Working through a nanobody against an IMPACT family protein, mutation by mutation

The target is an IMPACT family protein from Lancefieldella parvula, possibly just one domain of it, and the binder is a nanobody, a single antibody domain that grips with three loops (CDR1, CDR2 and CDR3). The structures and the outcomes below all come from computation, not from experiments, so whether any of these designs really binds is unknown.

Target sequence: MPDTSYKTIKLDFVAEGLFEDRKSRFIAQLCHVEAETEAQEFLARVKAKHYNARHNVPAWILEDGTERASDDGEPSRTAGMPVLEVLRGAGLKNVCCVVTRYFGGTLLGPGGLVRAYTTAAQEALATAEEASAVQEMLQVVRVELSAPYNLYEQIQRLVSDVGGKIV

Starting design: EVQLVESGGGVVQPGGSLRLSCAASGSIFLIYGMAWYRQAPGKQRELVALILLLGNIYSADSVKGRFTISRVNAKDTVYLQMNSLRPEDTALYYCYMRGQGDGRRHDYWGQGTLVTVSS

Predicted structure:
Amino acid sequence: MPDTSYKTIKLDFVAEGLFEDRKSRFIAQLCHVEAETEAQEFLARVKAKHYNARHNVPAWILEDGTERASDDGEPSRTAGMPVLEVLRGAGLKNVCCVVTRYFGGTLLGPGGLVRAYTTAAQEALATAEEASAVQEMLQVVRVELSAPYNLYEQIQRLVSDVGGKIV
Amino acid sequence: EVQLVESGGGVVQPGGSLRLSCAASGSIFLIYGMAWYRQAPGKQRELVALILLLGNIYSADSVKGRFTISRVNAKDTVYLQMNSLRPEDTALYYCYMRGQGDGRRHDYWGQGTLVTVSS
Repeated sequence: MPDTSYKTIKLDFVAEGLFEDRKSRFIAQLCHVEAETEAQEFLARVKAKHYNARHNVPAWILEDGTERASDDGEPSRTAGMPVLEVLRGAGLKNVCCVVTRYFGGTLLGPGGLVRAYTTAAQEALATAEEASAVQEMLQVVRVELSAPYNLYEQIQRLVSDVGGKIV
Repeated sequence: EVQLVESGGGVVQPGGSLRLSCAASGSIFLIYGMAWYRQAPGKQRELVALILLLGNIYSADSVKGRFTISRVNAKDTVYLQMNSLRPEDTALYYCYMRGQGDGRRHDYWGQGTLVTVSS
């Protein structure tokens, strides 16, 4: 099985991103979640706080492979999928991103919306990286072995050479 | 055009306190992220604390419990309250602000204010 890794966001941090174009404001919030119920609870809290916003666009990816996105009243595939694609492209799992839009009086068209939601999500990720809040997760295999004492140094060297740890 | 004006640096004894402040001058964009960085001689610049538009805060582990970041949005002003100062906090402290306008992110840096902690 090849080594794999994914990234996630630290539990104690909510990263924010902002994009503004023609007075429309896109505010991304990116956090750690471990289940769909947690993602739904986060979305509900964002919607309650931003009750005057026309759109609160969610996307999430779970470690088990579950992915969800919704446009929340934006035109089809202009909002949720762009945000989800940012999460995918960054190798993130066990995360939820909600982008809140306040309409600025000028329509952006489908291409403008895709760019705005993408940019807001990317800015939230950049903020998490600046704050050292992005954690790398590695898939590991635990191995138990018994060996004669005279092989101990050879075993230590081999474990180190392949990037393992003795516990 | 946009200038960050830092103040509050100086010389203080170990265990003392200082309050740094920084205000944006000439800003025409929404300032939505504010931070303090520091750079000690011979070391890389490091993030000390960050405060975001919705109030989410990050602080470096080395300063948690001792330094508090806060902001006043109406004045585009950020503060760093530094308590229980140690000699290893001696550094040039830089104000950083992040603005959004014209479809772009704008990064603004101050010139730095020196903090020296020595007996």

Numbering simply runs along each chain, so it won't match the usual antibody schemes. In the starting model, the binder sits across the target's Phe13 to Asp21 stretch and reaches a helical patch containing Glu123, Thr127, Glu130 and Ala131. CDR1 puts Leu30 and Tyr32 against target Leu18. In CDR2, the backbones of Leu53 and Leu54 hydrogen-bond to target Glu16, and Asn56 bonds to the same residue. CDR3 supplies Arg98 and Arg105, which form salt bridges with the acidic helix residues, while Gln100 and Gly103 line up along Leu18 to Glu20 of the target. Each trial below is compared with the working design, meaning the best one so far.

1. The first trial pairs G33L in CDR1 with L54F in CDR2. Together they are expected to enhance affinity, and both carry forward. Gly33 has no steady contact with the target, and Leu33 gains only a loose one near Thr127 and Glu130. Leu54 rests on the target's Glu16 and Gln29; Phe54 keeps both, keeps its backbone hydrogen bond to Glu16, and adds Ile27, Lys49 and His50. A likely reason is that the larger aromatic ring covers more of this mixed greasy and polar patch, though the pair was not tested apart.

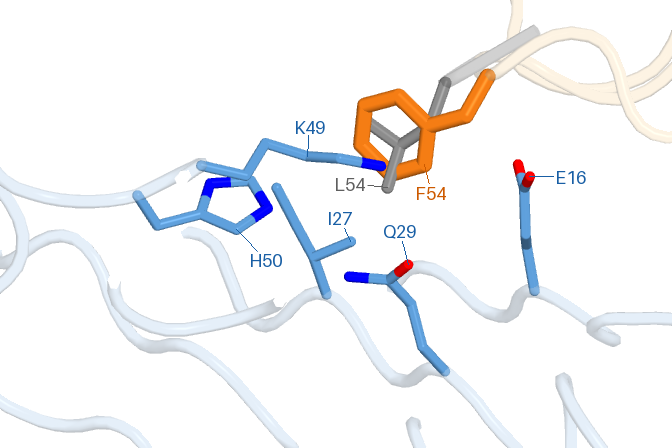
L54F, with the old side chain in gray, the new one in orange and target residues Glu16, Ile27, Gln29, Lys49 and His50 in blue. Dashes in these pictures mark polar contacts in a single prediction; the text counts only contacts that most of the models share.

2. Next come two CDR3 mutations, G99S + D102N. The pair is predicted to boost binding, so both join the working design. Residue 99 has no steady contact with the target before or after. Asp102 sits loosely beside the target's Glu20 and Asp21, both acidic; Asn102 forms a backbone-to-backbone hydrogen bond with Glu20. Removing a negative charge next to two others probably helps, but the share owed to G99S is unknown.

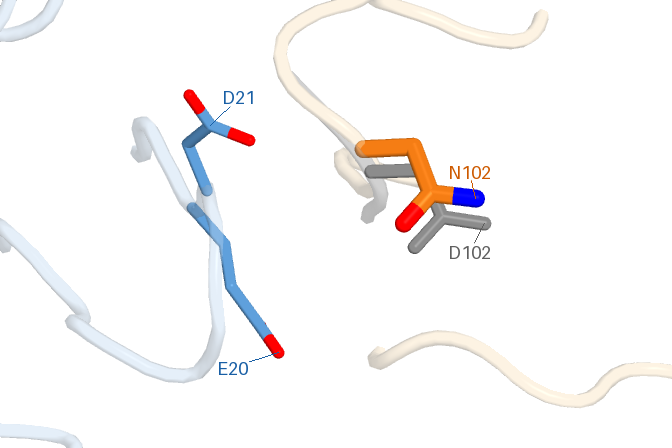
D102N beside target residues Glu20 and Asp21.

3. L30A + Y32D changes two CDR1 residues that touch target Leu18. This combination is expected to reduce affinity, and the working design stays as it is. Leu30 packs against the target's Leu18 and Arg25, whereas Ala30 makes only light contact there. Tyr32 lies on Leu18 and hydrogen-bonds to the target's Glu123; Asp32 still reaches Leu18, now also bonding to its backbone, but places a negative charge close to Glu123. Repulsion between like charges and the smaller greasy surface could both contribute, and this trial cannot separate them.

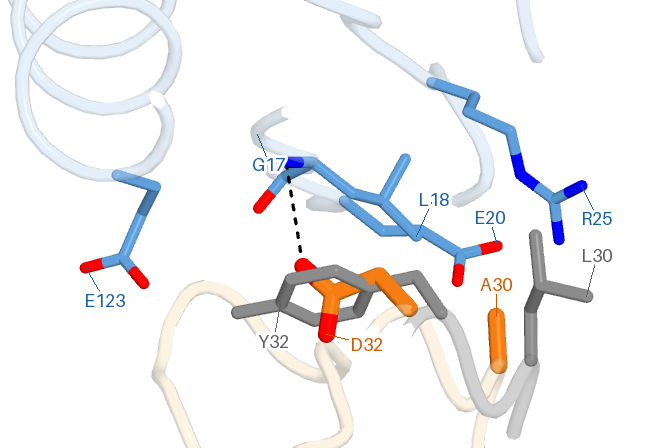
L30A and Y32D, drawn with target residues Gly17, Leu18, Glu20, Arg25 and Glu123.

4. Y32Q + F54I touches CDR1 and CDR2 at once. Binding is predicted to diminish sharply, and neither mutation is kept. Gln32 still packs on target Leu18 but no longer hydrogen-bonds to Glu123. Ile54 holds on to most of what Phe54 touches, including the target's Glu16, Ile27 and Gln29, and loses His50. One plausible factor is the loss of two aromatic rings from the interface, although the contacts that remain make so large a drop hard to explain fully.

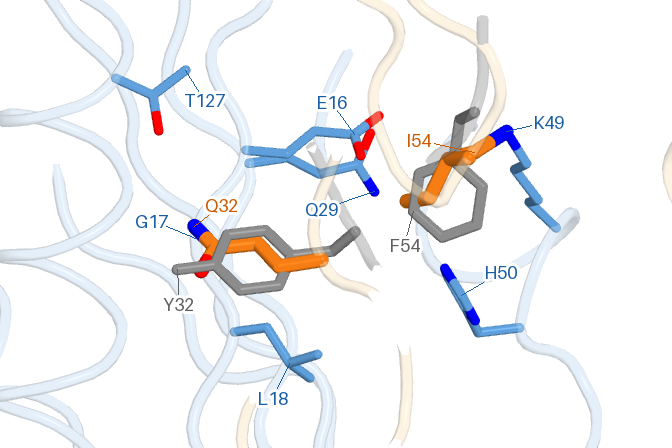
Y32Q and F54I, with target residues Glu16, Gly17, Leu18, Gln29, Lys49, His50 and Thr127.

5. Q100S is a single mutation in the middle of CDR3. It is predicted to boost binding and becomes part of the working design. By this point Gln100 packs on the target's Leu18, Phe19 and Glu20 without a hydrogen bond. Ser100 keeps Leu18 and Phe19, and its side chain bonds to the backbone of Glu20. It seems that a short polar side chain suits this spot better than a long one.

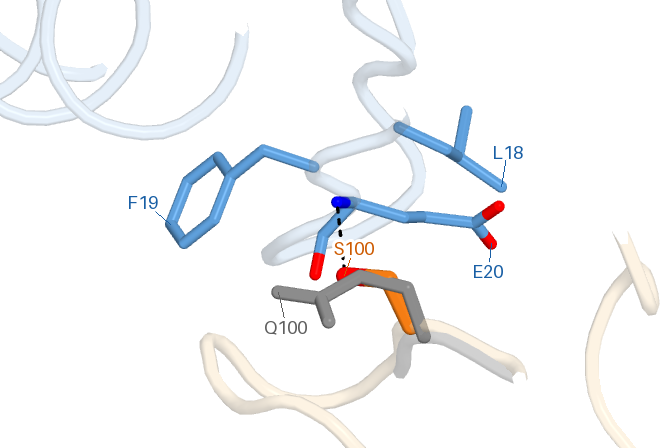
Q100S against target residues Leu18, Phe19 and Glu20.

6. G103H puts a side chain where CDR3 has none. The change is expected to reduce affinity by a wide margin, so Gly103 stays. The glycine's backbone hydrogen-bonds to the target's Glu20 and Asp21. His103 keeps the bond to Glu20 and packs on Phe19 and Asp21, but the bond to Asp21 is gone. The added bulk probably disturbs a close backbone pairing.

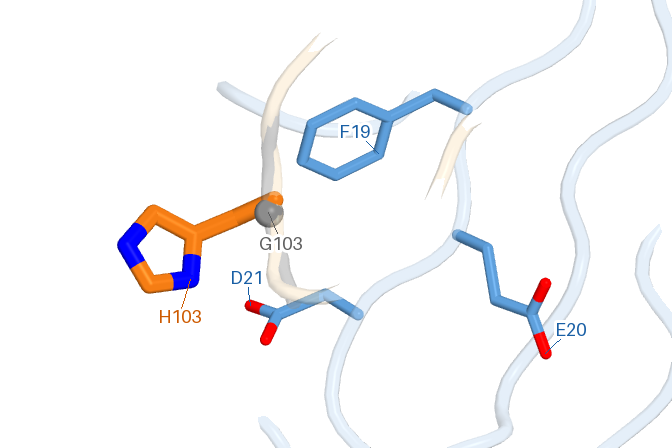
G103H with target residues Phe19, Glu20 and Asp21.

7. F54N + G101V combines a CDR2 mutation with one in CDR3. Together they are predicted to diminish binding greatly, and the working design is unchanged. Asn54 retains the backbone bond to target Glu16 and some packing there, but gives up Ile27, Gln29, Lys49 and His50. Residue 101 lies only loosely near target Glu20, as glycine or as valine. Swapping a large aromatic for a small polar side chain is the more visible loss, yet G101V may also contribute.

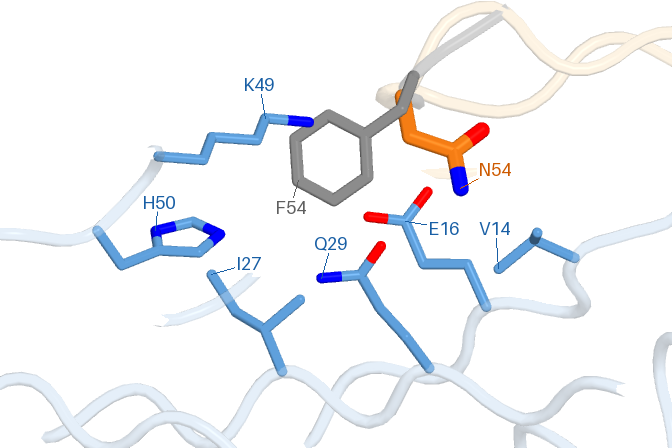
F54N, shown with target residues Val14, Glu16, Ile27, Gln29, Lys49 and His50.

8. Y58A trims a large CDR2 side chain down to a methyl group. Predicted affinity hardly moves, and the working design keeps its tyrosine. Tyr58 packs on the target's Ala131 and Ser132; Ala58 still meets Ala131, touches Phe13 and loses Ser132. The tyrosine ring apparently contributes little here, perhaps because it lies at small target side chains.

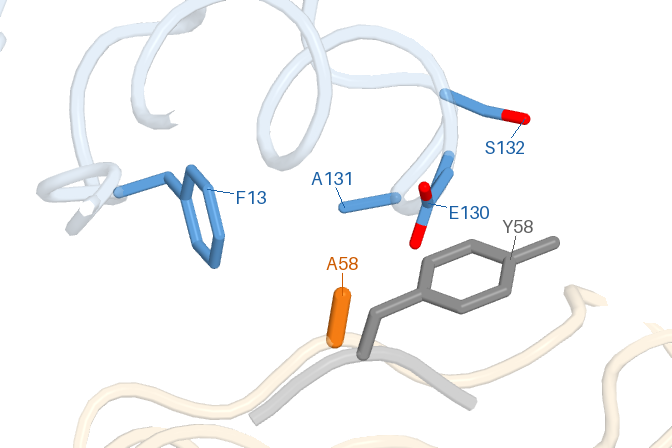
Y58A near target residues Phe13, Glu130, Ala131 and Ser132.

9. F54W trades one aromatic for a bigger one. On its own, this mutation is expected to reduce affinity, so Phe54 remains. Trp54 keeps the backbone bond to the target's Glu16 and still packs on Glu16, Ile27, Lys49 and His50, losing only Gln29. The contacts barely differ, so they explain little; the extra size of tryptophan may simply fit less well.

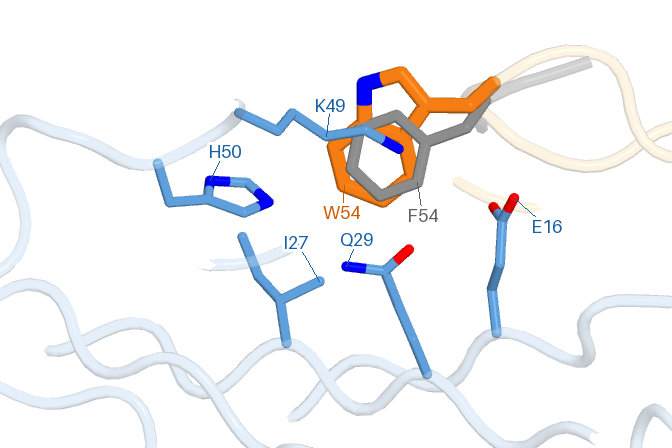
F54W over target residues Glu16, Ile27, Gln29, Lys49 and His50.

10. L52I + S100K alters CDR2 and CDR3 together. A steep loss of affinity is predicted, and both mutations are dropped. In the working design, Leu52 packs on the target's Phe13, Ala15, Glu16 and Thr127, while Ser100 sits on Leu18 and Phe19 and bonds to the backbone of Glu20. The model cannot place the variant reliably, so there are no new contacts to interpret and no way to divide the blame.

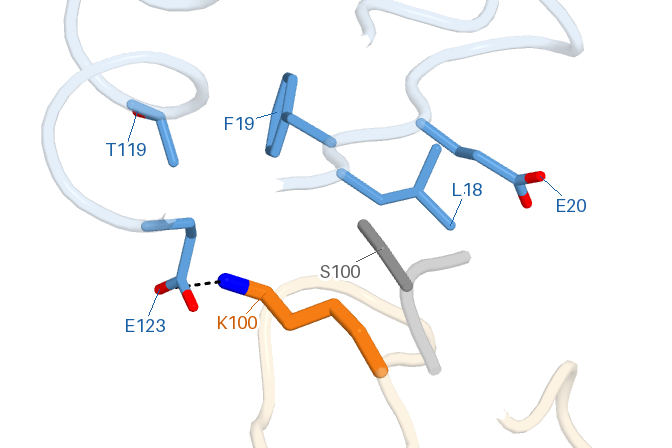
S100K, with target residues Leu18, Phe19, Glu20, Thr119 and Glu123.

11. S100L tests a greasy side chain at the CDR3 serine, with nothing else changed. It is predicted to diminish binding severely, and Ser100 stays. Leu100 packs on the target's Leu18, Phe19 and Glu20, but it loses the serine's hydrogen bond to the Glu20 backbone. Nearby, Asn102 also loses its backbone bond to Glu20. Leucine cannot make a side-chain hydrogen bond, which probably outweighs the extra packing.

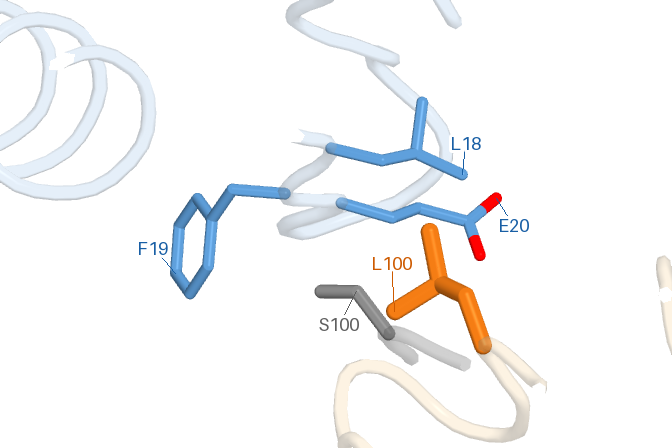
S100L at target residues Leu18, Phe19 and Glu20.

12. F29L is a mild, greasy-for-greasy swap in CDR1. It is expected to leave affinity about where it was, and it is not adopted. Phe29 only grazes target Glu20, and Leu29 does the same. With so little contact at stake, a small effect is unsurprising.

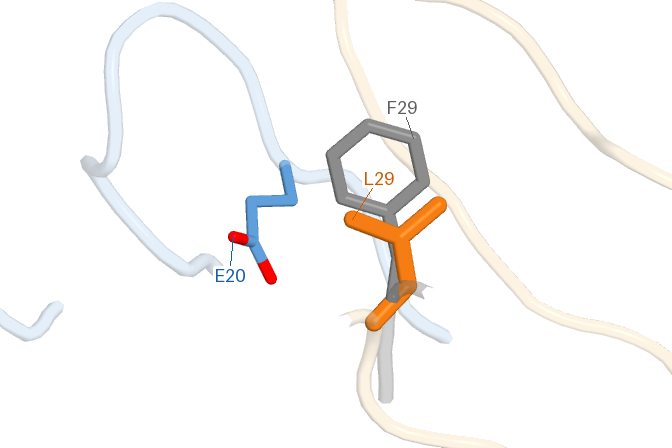
F29L beside target residue Glu20.

13. L50P + R104G pairs a CDR2 mutation with one in CDR3. The two together are expected to reduce affinity heavily, and the working design holds. Leu50 packs on the target's Glu130 and Ala131, and Pro50 has no steady contact at all. Arg104 is only lightly placed near Phe19 and Glu20, and Gly104 keeps just a trace of that. Asn56 also lets go of target Phe13 and Val14, while Tyr58 gains a hydrogen bond to Lys10 of the target. Proline's rigidity may disturb CDR2, but the separate effects are unresolved.

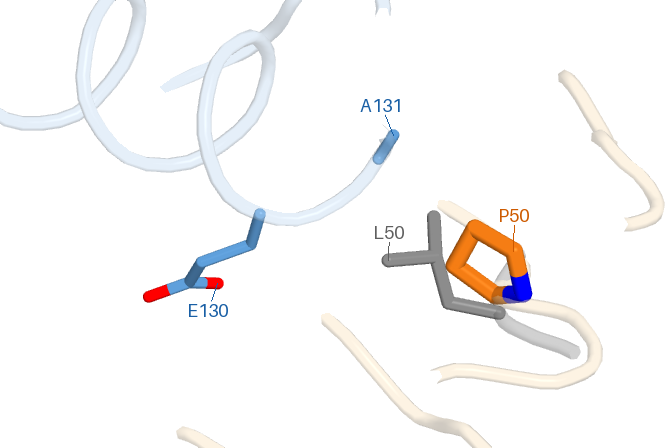
L50P with target residues Glu130 and Ala131.

14. L53A + S100L brings back the leucine at position 100 alongside a trimmed CDR2 residue. Predicted binding falls steeply, and neither change is retained. Leu53 contributes a backbone hydrogen bond to target Glu16, which alanine could in principle also make. The variant has no trustworthy modelled placement, so its contacts say nothing. S100L alone already gives a large predicted loss, leaving the effect of L53A unknown.

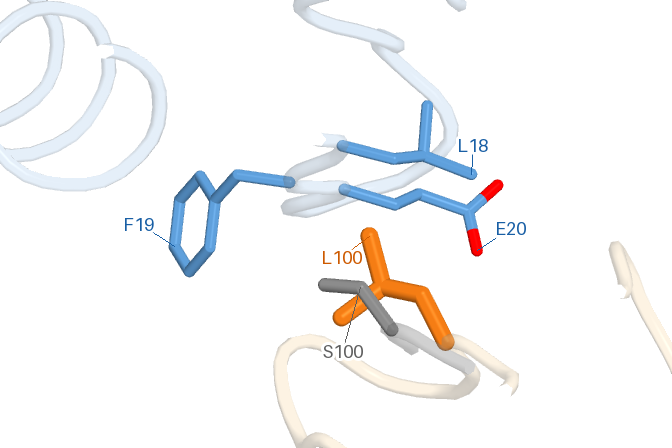
S100L, again with target residues Leu18, Phe19 and Glu20.

15. G103P revisits the CDR3 glycine with the most rigid residue available. Affinity is expected to drop markedly, and the glycine is kept. Pro103 loses both backbone bonds, to the target's Glu20 and Asp21, and is left with a light touch on Phe19. Ser100 now bonds to the side chain of Glu20 rather than its backbone. Proline's stiff ring is probably incompatible with the backbone pairing that glycine allows.

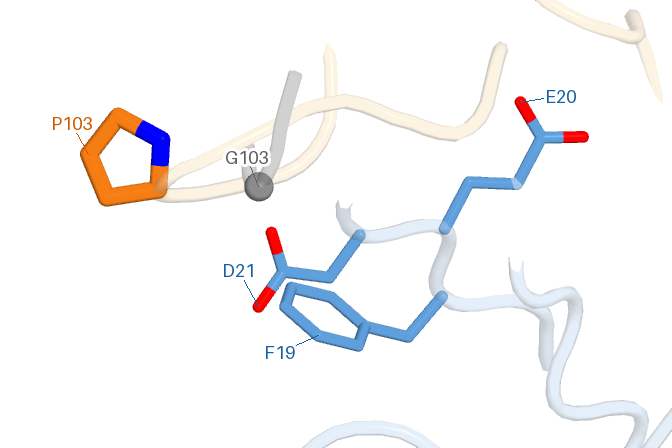
G103P by target residues Phe19, Glu20 and Asp21.

16. R98L + G103L removes a charge and fills the glycine position, both in CDR3. The pair is predicted to diminish binding drastically, and the working design stands. Arg98 forms a salt bridge with the target's Glu130, which an uncharged leucine cannot do. Gly103 provides the backbone bonds to Glu20 and Asp21. The variant's position is not modelled with confidence, so the contribution of each mutation stays open.

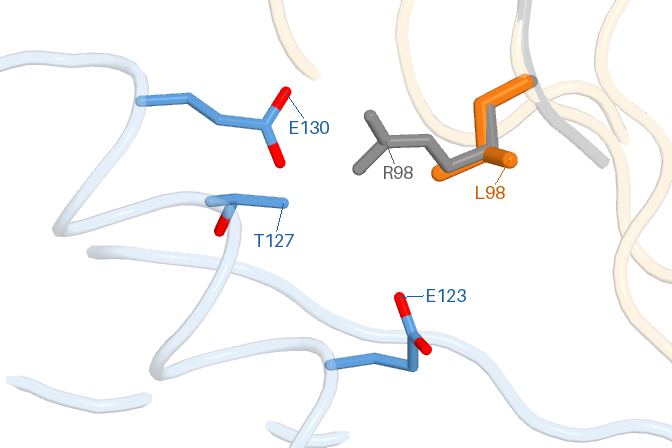
R98L, with the variant laid onto the earlier design's pose, and target residues Glu123, Thr127 and Glu130.

The trials end here, and the best design is the one reached with Q100S. It carries G33L, L54F, G99S, Q100S and D102N, and its predicted affinity is far better than that of the starting design.

Final design: EVQLVESGGGVVQPGGSLRLSCAASGSIFLIYLMAWYRQAPGKQRELVALILLFGNIYSADSVKGRFTISRVNAKDTVYLQMNSLRPEDTALYYCYMRSSGNGRRHDYWGQGTLVTVSS

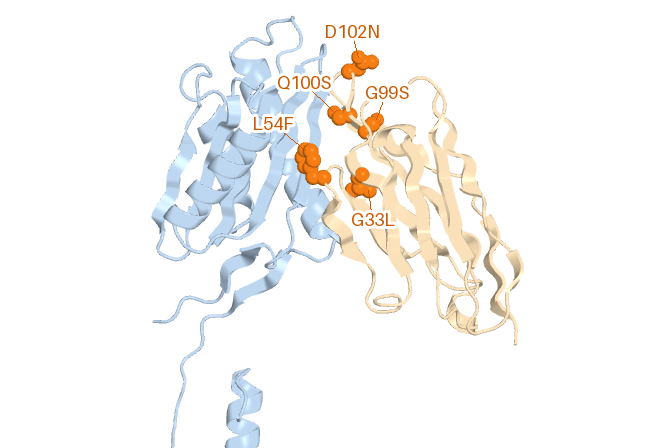
The whole final complex, with the target in pale blue, the binder in pale orange and the side chains that differ from the start as orange spheres.

What does this target want from a binder? The predictions favor a phenylalanine at position 54, over the patch formed by target Glu16, Ile27, Gln29, Lys49 and His50. Tryptophan is predicted to be worse there on its own, and leucine, isoleucine and asparagine also trail, though each of those was tested alongside another mutation. Position 100 favors a small polar side chain: serine beats glutamine and leucine in single swaps, and lysine fails in a pair. Position 103 favors glycine, since histidine and proline each cost a great deal alone.

Other lessons are softer. Near target Glu20 and Asp21, an uncharged Asn102 looks better than aspartate, although it arrived with G99S. Tyr32, Leu50 and Arg98 appear worth keeping for their contacts with Leu18 and the acidic helix, but they were changed only in combinations. Arg105, which pairs with target Glu123, and Asn56, which bonds to Glu16, were never changed, so their importance is inferred from contacts alone. Positions 29 and 58 look tolerant of the single swaps tried. Overall, the predictions favor greasy side chains on Leu18 and the CDR2 patch and positive charge facing Glu123 and Glu130. They advise against negative charge near the target's acidic residues, and against bulk or stiffness where the CDR3 backbone pairs with Glu20 and Asp21.